Biochemist: How does a nanobody grip exposed strands, where nonpolar side chains lie among polar ones and water competes for every hydrogen bond? That is the problem on this YcfA family protein from the Parcubacteria group.

The target sequence is MHSKLHSITARKLEKALLKDGFFVAHQRGSHKMFVKNNCVVILPMHDPSDSFRRKTLKNILDQASWTEEYLIDLIK

The starting nanobody is QVQLVESGGGVVQAGGSLRLSCAASGSTDDIVRMAWYRQAPGNVRRLVAAINTADGIPNYEDSVRGRFTISRDNAENTVSLQMNSLKPEDTAIYYCNVILLNLRRYKVSESWGQGTQVTVSS

Structure prediction before any mutation:
Amino acid sequence: MHSKLHSITARKLEKALLKDGFFVAHQRGSHKMFVKNNCVVILPMHDPSDSFRRKTLKNILDQASWTEEYLIDLIK
Amino acid sequence: QVQLVESGGGVVQAGGSLRLSCAASGSTDDIVRMAWYRQAPGNVRRLVAAINTADGIPNYEDSVRGRFTISRDNAENTVSLQMNSLKPEDTAIYYCNVILLNLRRYKVSESWGQGTQVTVSS
């Protein structure tokens, strides 16, 4: 995993999703669901400052159809 | 399944106004976004305005911002587009669109209206 993503927060991921054209379609408890076209991204948001474990971030990238490099460009 | 019935299209002079309406029926609880798109001859269908059901915040294409207003009546699952200060460039077929999210299957689907013609003469 790219070092710039090691401690990425839920707040930063939400901003990246919104920047890439996702909209918040639903929120249930601590989870927000983002939609763009046919893609659904489920973002755990217990605390917007929480960082994600490597596996959780990889699942989010897969849901969004993002590479690590694409996400890095969104958050700069 | 959601079915959409559009109304309000027609012919109007430049500078005039029209109000489009789209009534959604069927399994409307799953609707997460309602939108208007338009397609001019020889062009792709493009977003004009959308409104998210979760927060009610509208979004507009730059060329219509300040002239068009999208609004939603939650009780009737109706989305409207108030179009003021119409220009010949607004001439197009206008389509109602809804995005549905099935929360059990995490599946997204869309439904489209048949379209309503708006013609703005100079």
């Amino acid at each position: 995993m790219h070092s710039k993503l090691h401690s990425i927060t839920a707040r930063k991921l939400e901003k990246a999703l919104l920047k890439d054209g996702f909209f918040v379609a639903h929120q249930r408890g601590s989870h927000k669901m983002f939609v763009k076209n046919n893609c659904v991204v489920i973002l755990p948001m217990h605390d917007p400052s929480d960082s994600f474990r490597r596996k959780t971030l990889k699942n989010i990238l897969d849901q969004a159809s993002w590479t690590e490099e694409y996400l890095i460009d969104l958050i700069k | 399944q959601v079915q959409l019935v559009e109304s309000g299209g027609g012919v109007v002079q430049a500078g005039g106004s029209l109000r489009l309406s789209c009534a959604a029926s069927g399994s409307t609880d799953d609707i997460v976004r309602m939108a208007w798109y338009r397609q001019a001859p020889g062009n792709v269908r493009r977003l004009v305005a959308a409104i998210n059901t979760a927060d009610g915040i509208p979004n507009y294409e730059d060329s219509v911002r300040g002239r068009f207003t999208i609004s939603r009546d939650n009780a009737e699952n109706t989305v409207s587009l108030q179009m003021n200060s119409l220009k010949p460039e607004d001439t197009a077929i206008y389509y109602c669109n809804v995005i549905l999210l099935n929360l059990r299957r995490y599946k997204v689907s869309e439904s489209w209206g048949q379209g309503t013609q708006v013609t703005v003469s100079s």

Structural biologist: The structures and outcomes I describe are computed predictions, plausible but unverified by measurement. We compare each mutant with the reference, the best design so far, beginning with the starting nanobody.

Biochemist: If we make Asn52Ile and Leu103His in the binder, do we lose affinity?

Structural biologist: Yes, predicted affinity falls sharply. In the reference, Asn52 in CDR2 rests on target Phe23, and Leu103 in CDR3 covers target His26 and Met33. Polar histidine may suit that surface poorly, but the mutant has no reliable pose to examine.

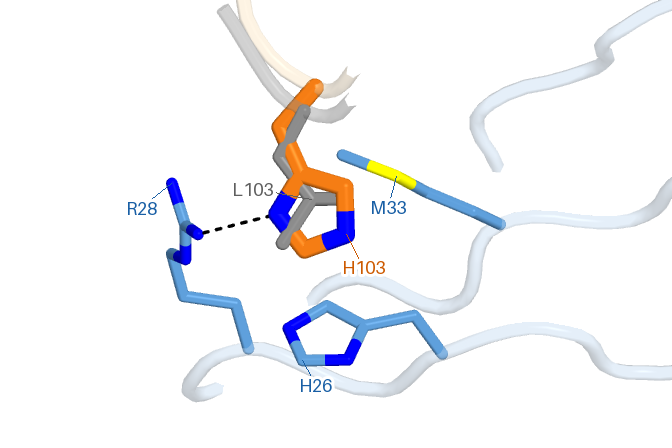
Leu103His near target His26, Arg28 and Met33, with the old side chain gray, the new one orange and target residues blue. The close-ups each come from a single predicted structure, whose polar contacts are dashed; the text counts only contacts that most of the models share.

Biochemist: Would a mutant with Asn52Ser, Leu101Arg and Tyr106Asp outcompete the reference?

Structural biologist: No, it is predicted to lose badly. Leu101 and Tyr106, both in CDR3, lie against target Met33, and the tyrosine also reaches target Ile42. The new contacts are uncertain, but stripping water from two charges beside nonpolar residues is probably costly.

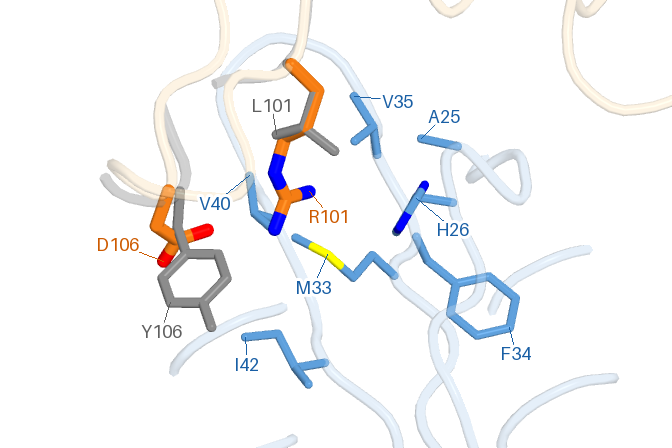
Leu101Arg and Tyr106Asp, laid onto the reference pose, near target Met33, Val35, Val40 and Ile42.

Biochemist: Is Ile99Asp with Tyr106His likely to harm binding?

Structural biologist: Yes, harm is expected. Ile99 in CDR3 ordinarily meets target Phe23, so both mutations make nonpolar contact points more polar. That may be the cause, though the mutant cannot be placed with confidence.

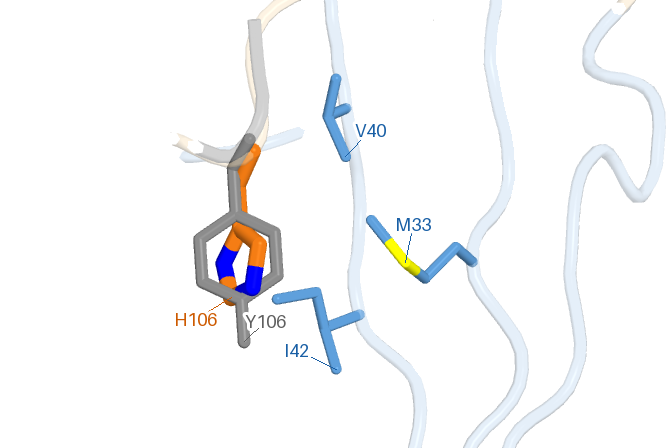
Tyr106His near target Met33, Val40 and Ile42.

Biochemist: Is binding worse or better with Asn52Tyr and Ala54Gly?

Structural biologist: Far worse, as modelled, with no dependable pose. Tyrosine may be too large where Asn52 meets target Phe23. Ala54, also in CDR2, only grazes target Val24 and Ala25, but glycine could loosen the loop.

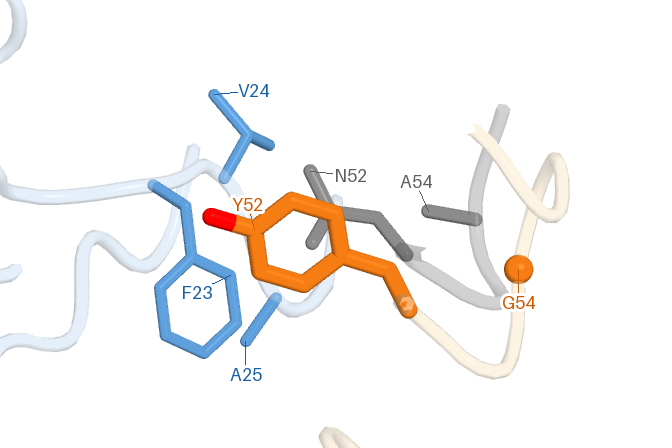
Asn52Tyr and Ala54Gly near target Phe23, Val24 and Ala25.

Biochemist: Evaluate Tyr106Leu with Val108Ile: better binder, worse binder, or equivalent?

Structural biologist: About equivalent in the prediction, so the reference stays. Val108 in CDR3 touches target Val35 and Asn38, and the longer isoleucine adds Cys39 and Val40. However, Leu106 keeps target Met33 without reaching Ile42, and binder Leu101 loses its hold on that methionine. Gains and losses may cancel.

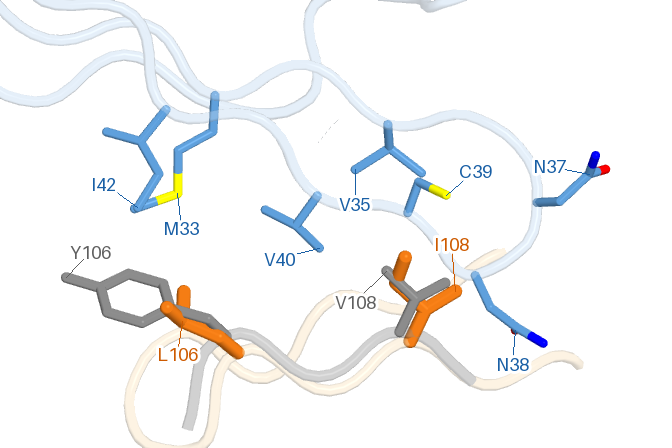
Val108Ile and Tyr106Leu near target Met33, Val35, Asn38, Val40 and Ile42.

Biochemist: Do Arg33His, Ile99Phe and Leu101Val together cost us affinity?

Structural biologist: Yes, computed affinity drops steeply. Binder Arg33 in CDR1 shares target Phe23 with binder Ile99. Reshaping both while shortening Leu101 may spoil the fit, but the resulting arrangement is unresolved.

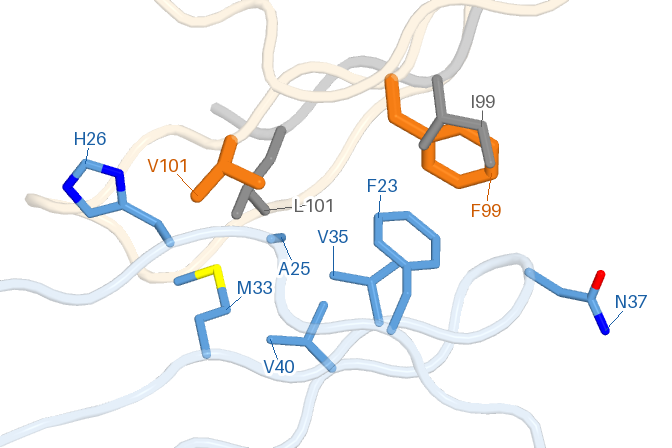
Ile99Phe and Leu101Val near target Phe23, Met33 and Val35.

Biochemist: Would Ile99Tyr with Leu103Tyr outcompete the reference?

Structural biologist: No, it is expected to lose. Tyr99 retains target Phe23, adds Val35 and hydrogen-bonds to Asn37, while Tyr103 retains target His26 and Met33. Binder Leu101 and Tyr106 also gain target Val40. These added contacts do not explain the loss.

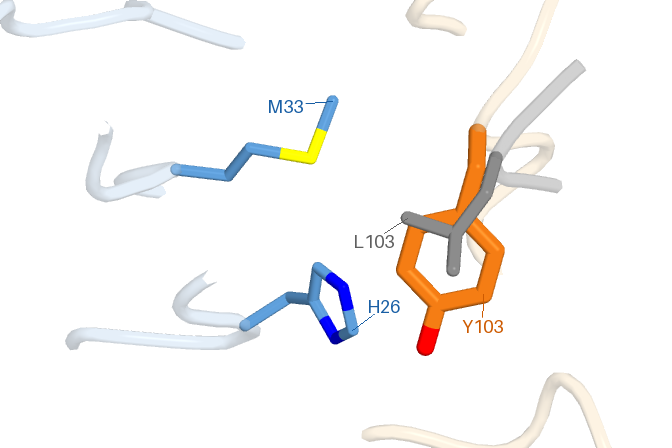
Leu103Tyr near target His26 and Met33.

Biochemist: Are Asn52Ala and Thr53Val likely to be harmful?

Structural biologist: No, they are predicted to help, and this mutant becomes the reference. Ala52 only brushes target Phe23 and Val24, while binder Ala54 now settles against that valine. Position 53 has no steady target contact before or after. Perhaps CDR2 seats better, but I cannot credit either mutation alone.

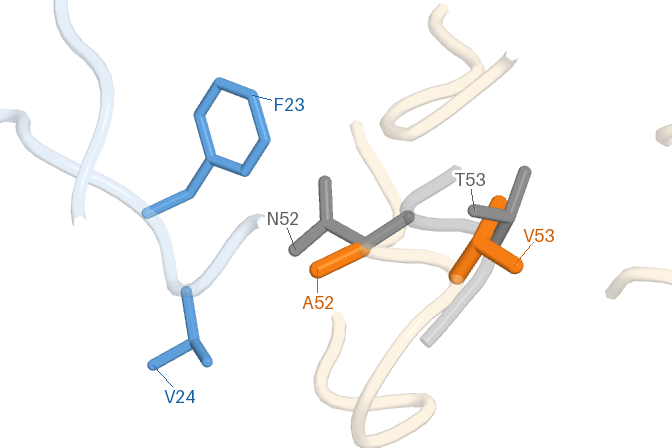
Asn52Ala and Thr53Val with target Phe23 and Val24.

Biochemist: Is binding worse or better with Val32Leu and Val108Thr?

Structural biologist: Predicted binding is much worse. Val32 in CDR1 fits against target Phe23 and Ala25, where leucine may crowd. Threonine puts a hydroxyl where Val108 meets target Val35. Without a trustworthy pose, both explanations are inferences.

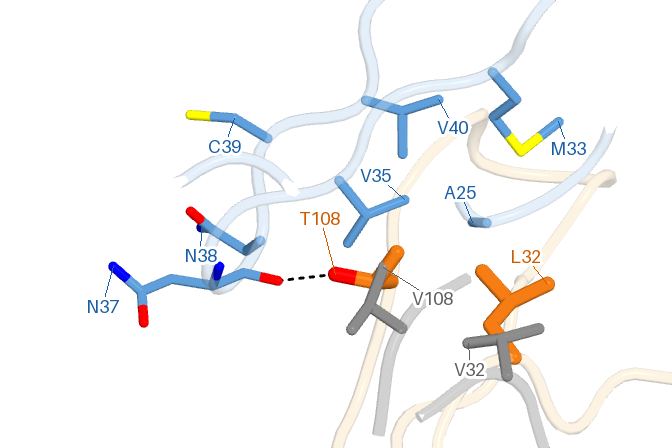
Val108Thr and Val32Leu near target Ala25, Val35 and Asn38.

Biochemist: How do you rate Asp55Leu with Leu101Arg: better, worse, or equivalent?

Structural biologist: A far worse binder, by prediction, with no clear placement. In this reference, Asp55 in CDR2 skims target Val24, and Leu101 lightly touches target Ala25, Met33, Val35 and Val40. Those nonpolar neighbours would offer little to compensate an arginine's charge.

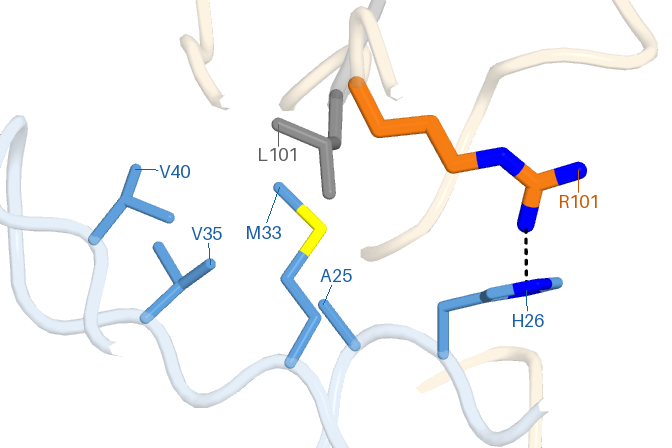
Leu101Arg near target Ala25, Met33, Val35 and Val40.

Biochemist: If we make Ala54Leu and Leu103Val, do we lose affinity?

Structural biologist: No, we gain predicted affinity, and both mutations join the reference. Where Ala54 touches target Val24, leucine reaches Ala25 and His26. The smaller Val103 still covers target His26 and Met33, and binder Leu101 closes onto target Val35. The longer nonpolar reach at 54 may help, though this pair does not isolate it.

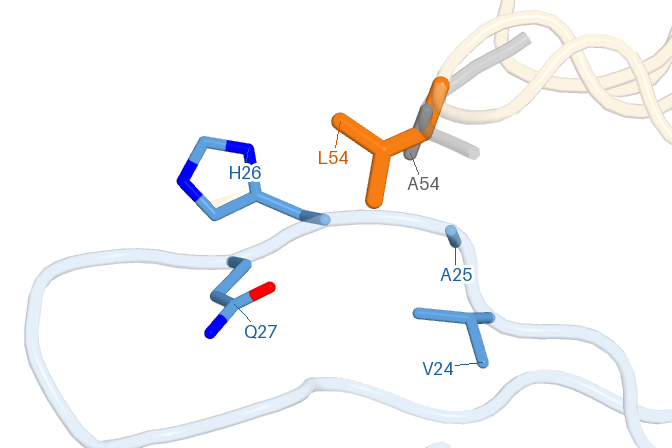
Ala54Leu near target Val24, Ala25, His26 and Gln27.

Biochemist: Would Ile99Leu with Val108Gln beat the reference to the target?

Structural biologist: No, the prediction has it losing. Leu99 keeps target Phe23, and Gln108 keeps target Val35 and Asn38 while hydrogen-bonding to the backbone of Asn37 and Cys39. Those bonds may not repay the cost of taking an amide out of water.

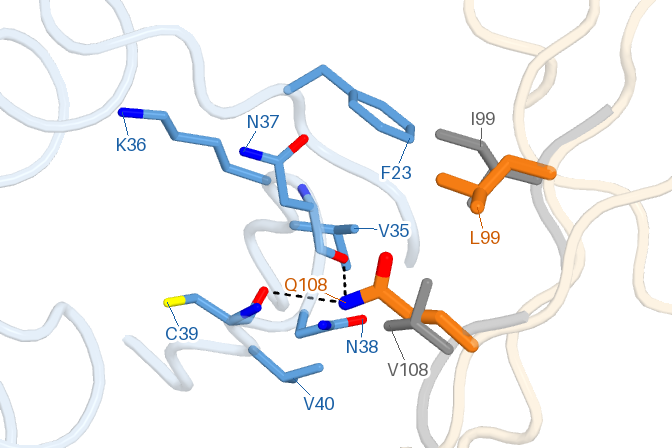
Val108Gln and Ile99Leu near target Phe23, Val35, Asn37, Asn38 and Cys39.

Biochemist: Is Leu54Ala with Asp55Tyr likely to hurt?

Structural biologist: Yes, modelled binding weakens. Tyr55 leans on target Val24 and hydrogen-bonds to Gln27, but Ala54 gives up the leucine's packing against target Ala25 and His26. That fits the idea that reach at 54 is useful.

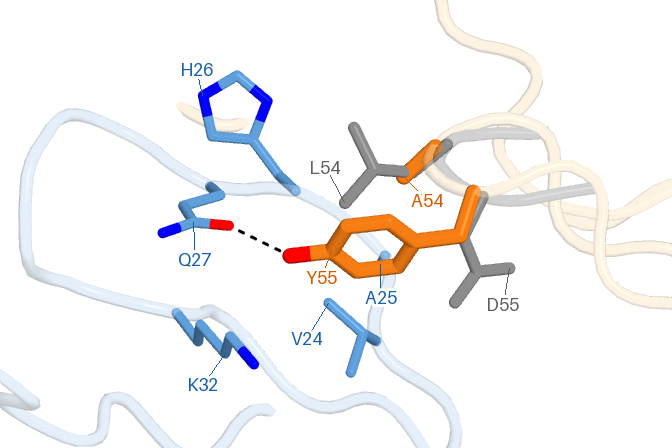
Leu54Ala and Asp55Tyr near target Val24, Ala25, His26 and Gln27.

Biochemist: Is binding worse or better with Leu54Gln and Leu101Asp?

Structural biologist: Far worse in the prediction, and the pose is uncertain. One leucine covers target Ala25 and His26, the other target Met33 and Val35. An amide and a carboxylate probably prefer water to those surfaces.

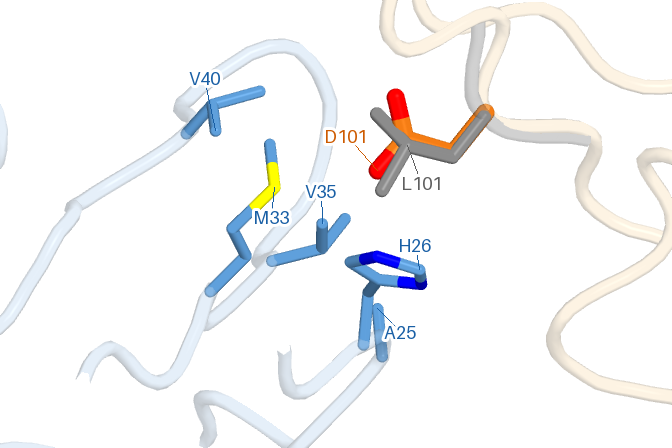
Leu101Asp, laid onto the reference pose, near target His26, Met33 and Val35.

Biochemist: Evaluate Pro58Thr, Ile99Thr and Tyr106Ala: better, worse, or equivalent?

Structural biologist: A better binder, as computed, so all three enter the reference. Position 58 in CDR2 makes no steady target contact either way. Thr99 now only grazes target Phe23, Ala106 trades target Met33 and Ile42 for Val40, and binder Val108 loses target Asn38. This thinner set of contacts does not account for the gain.

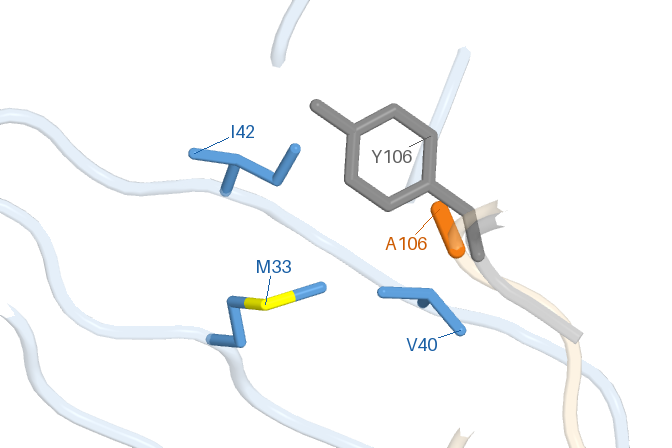
Tyr106Ala near target Met33, Val40 and Ile42.

Biochemist: With Leu101Ser, Val103Tyr and Ala106Phe, do we lose affinity?

Structural biologist: Yes, a large loss is predicted. Ser101 makes a backbone hydrogen bond to target His26 but abandons Met33 and Val35. Tyr103 adds target Arg28, Phe106 shifts from target Val40 to Ile42, and binder Thr99 presses onto target Phe23. The missing leucine may outweigh these additions, or the aromatics may themselves fit poorly.

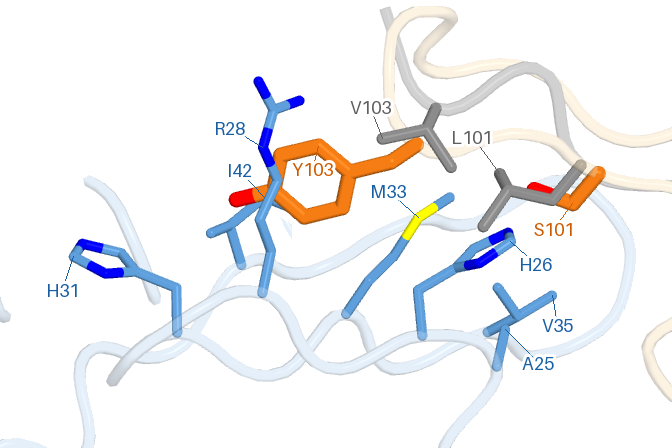
Val103Tyr and Leu101Ser near target His26, Arg28, Met33 and Val35.

Biochemist: Would a mutant with Val32Tyr, Val103Ile and Val108Ile outcompete the reference?

Structural biologist: No, it is expected to lose heavily, and its contacts cannot be assigned. The three valines cover target Phe23, Ala25, His26, Met33 and Val35, and each mutation adds bulk. I suspect Tyr32 most, since it is the largest change and Ile108 appears in an earlier neutral mutant.

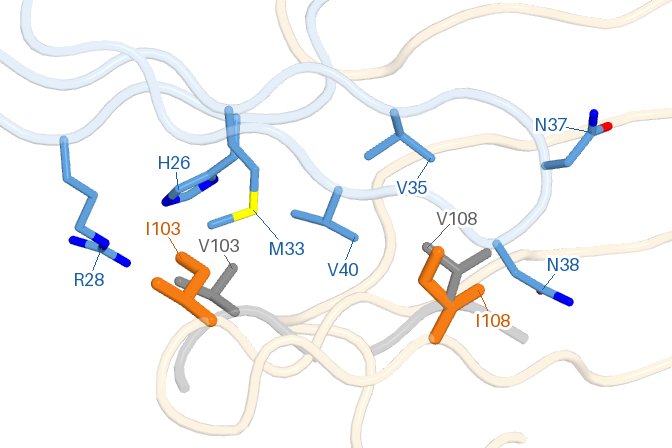
Val108Ile and Val103Ile near target His26, Met33, Val35 and Asn38.

Biochemist: Which design is best overall?

Structural biologist: The one carrying Asn52Ala, Thr53Val, Ala54Leu, Pro58Thr, Ile99Thr, Leu103Val and Tyr106Ala. It is predicted to bind far better than the start, with moderate confidence in its interface.

Its sequence is QVQLVESGGGVVQAGGSLRLSCAASGSTDDIVRMAWYRQAPGNVRRLVAAIAVLDGITNYEDSVRGRFTISRDNAENTVSLQMNSLKPEDTAIYYCNVTLLNVRRAKVSESWGQGTQVTVSS

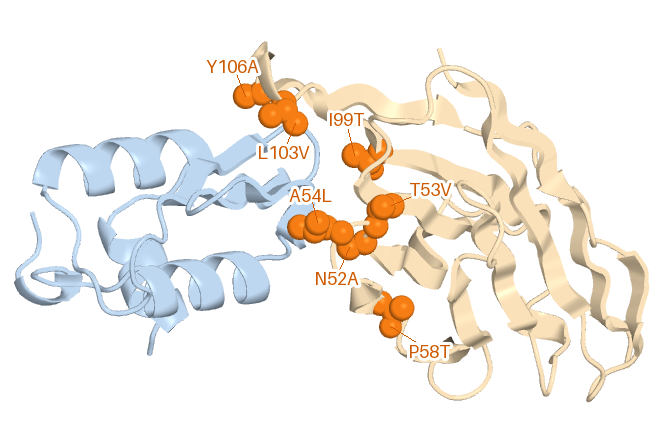
The final complex, with the target pale blue, the binder pale orange and side chains that differ from the start as orange spheres.

Biochemist: So what does this target want from a binder?

Structural biologist: The predictions favor modestly sized nonpolar side chains across its strands. Binder Val32 and Arg33 hold target Phe23, and Leu54 reaches target His26. In CDR3, Leu101, Val103 and Val108 together cover target His26, Met33 and Val35, while Ala106 meets target Val40. Small residues suffice at binder positions 52 and 99.

They disfavor extra bulk at binder position 32, charges at 99, 101 or 106, and polar replacements at 108. Every mutant that replaces Leu101 fares far worse, although mutations always come in groups, so individual blame is tentative. Added aromatics and hydrogen bonds bring no predicted gain in these mutants, so the predictions favor preserving the aliphatic fit first.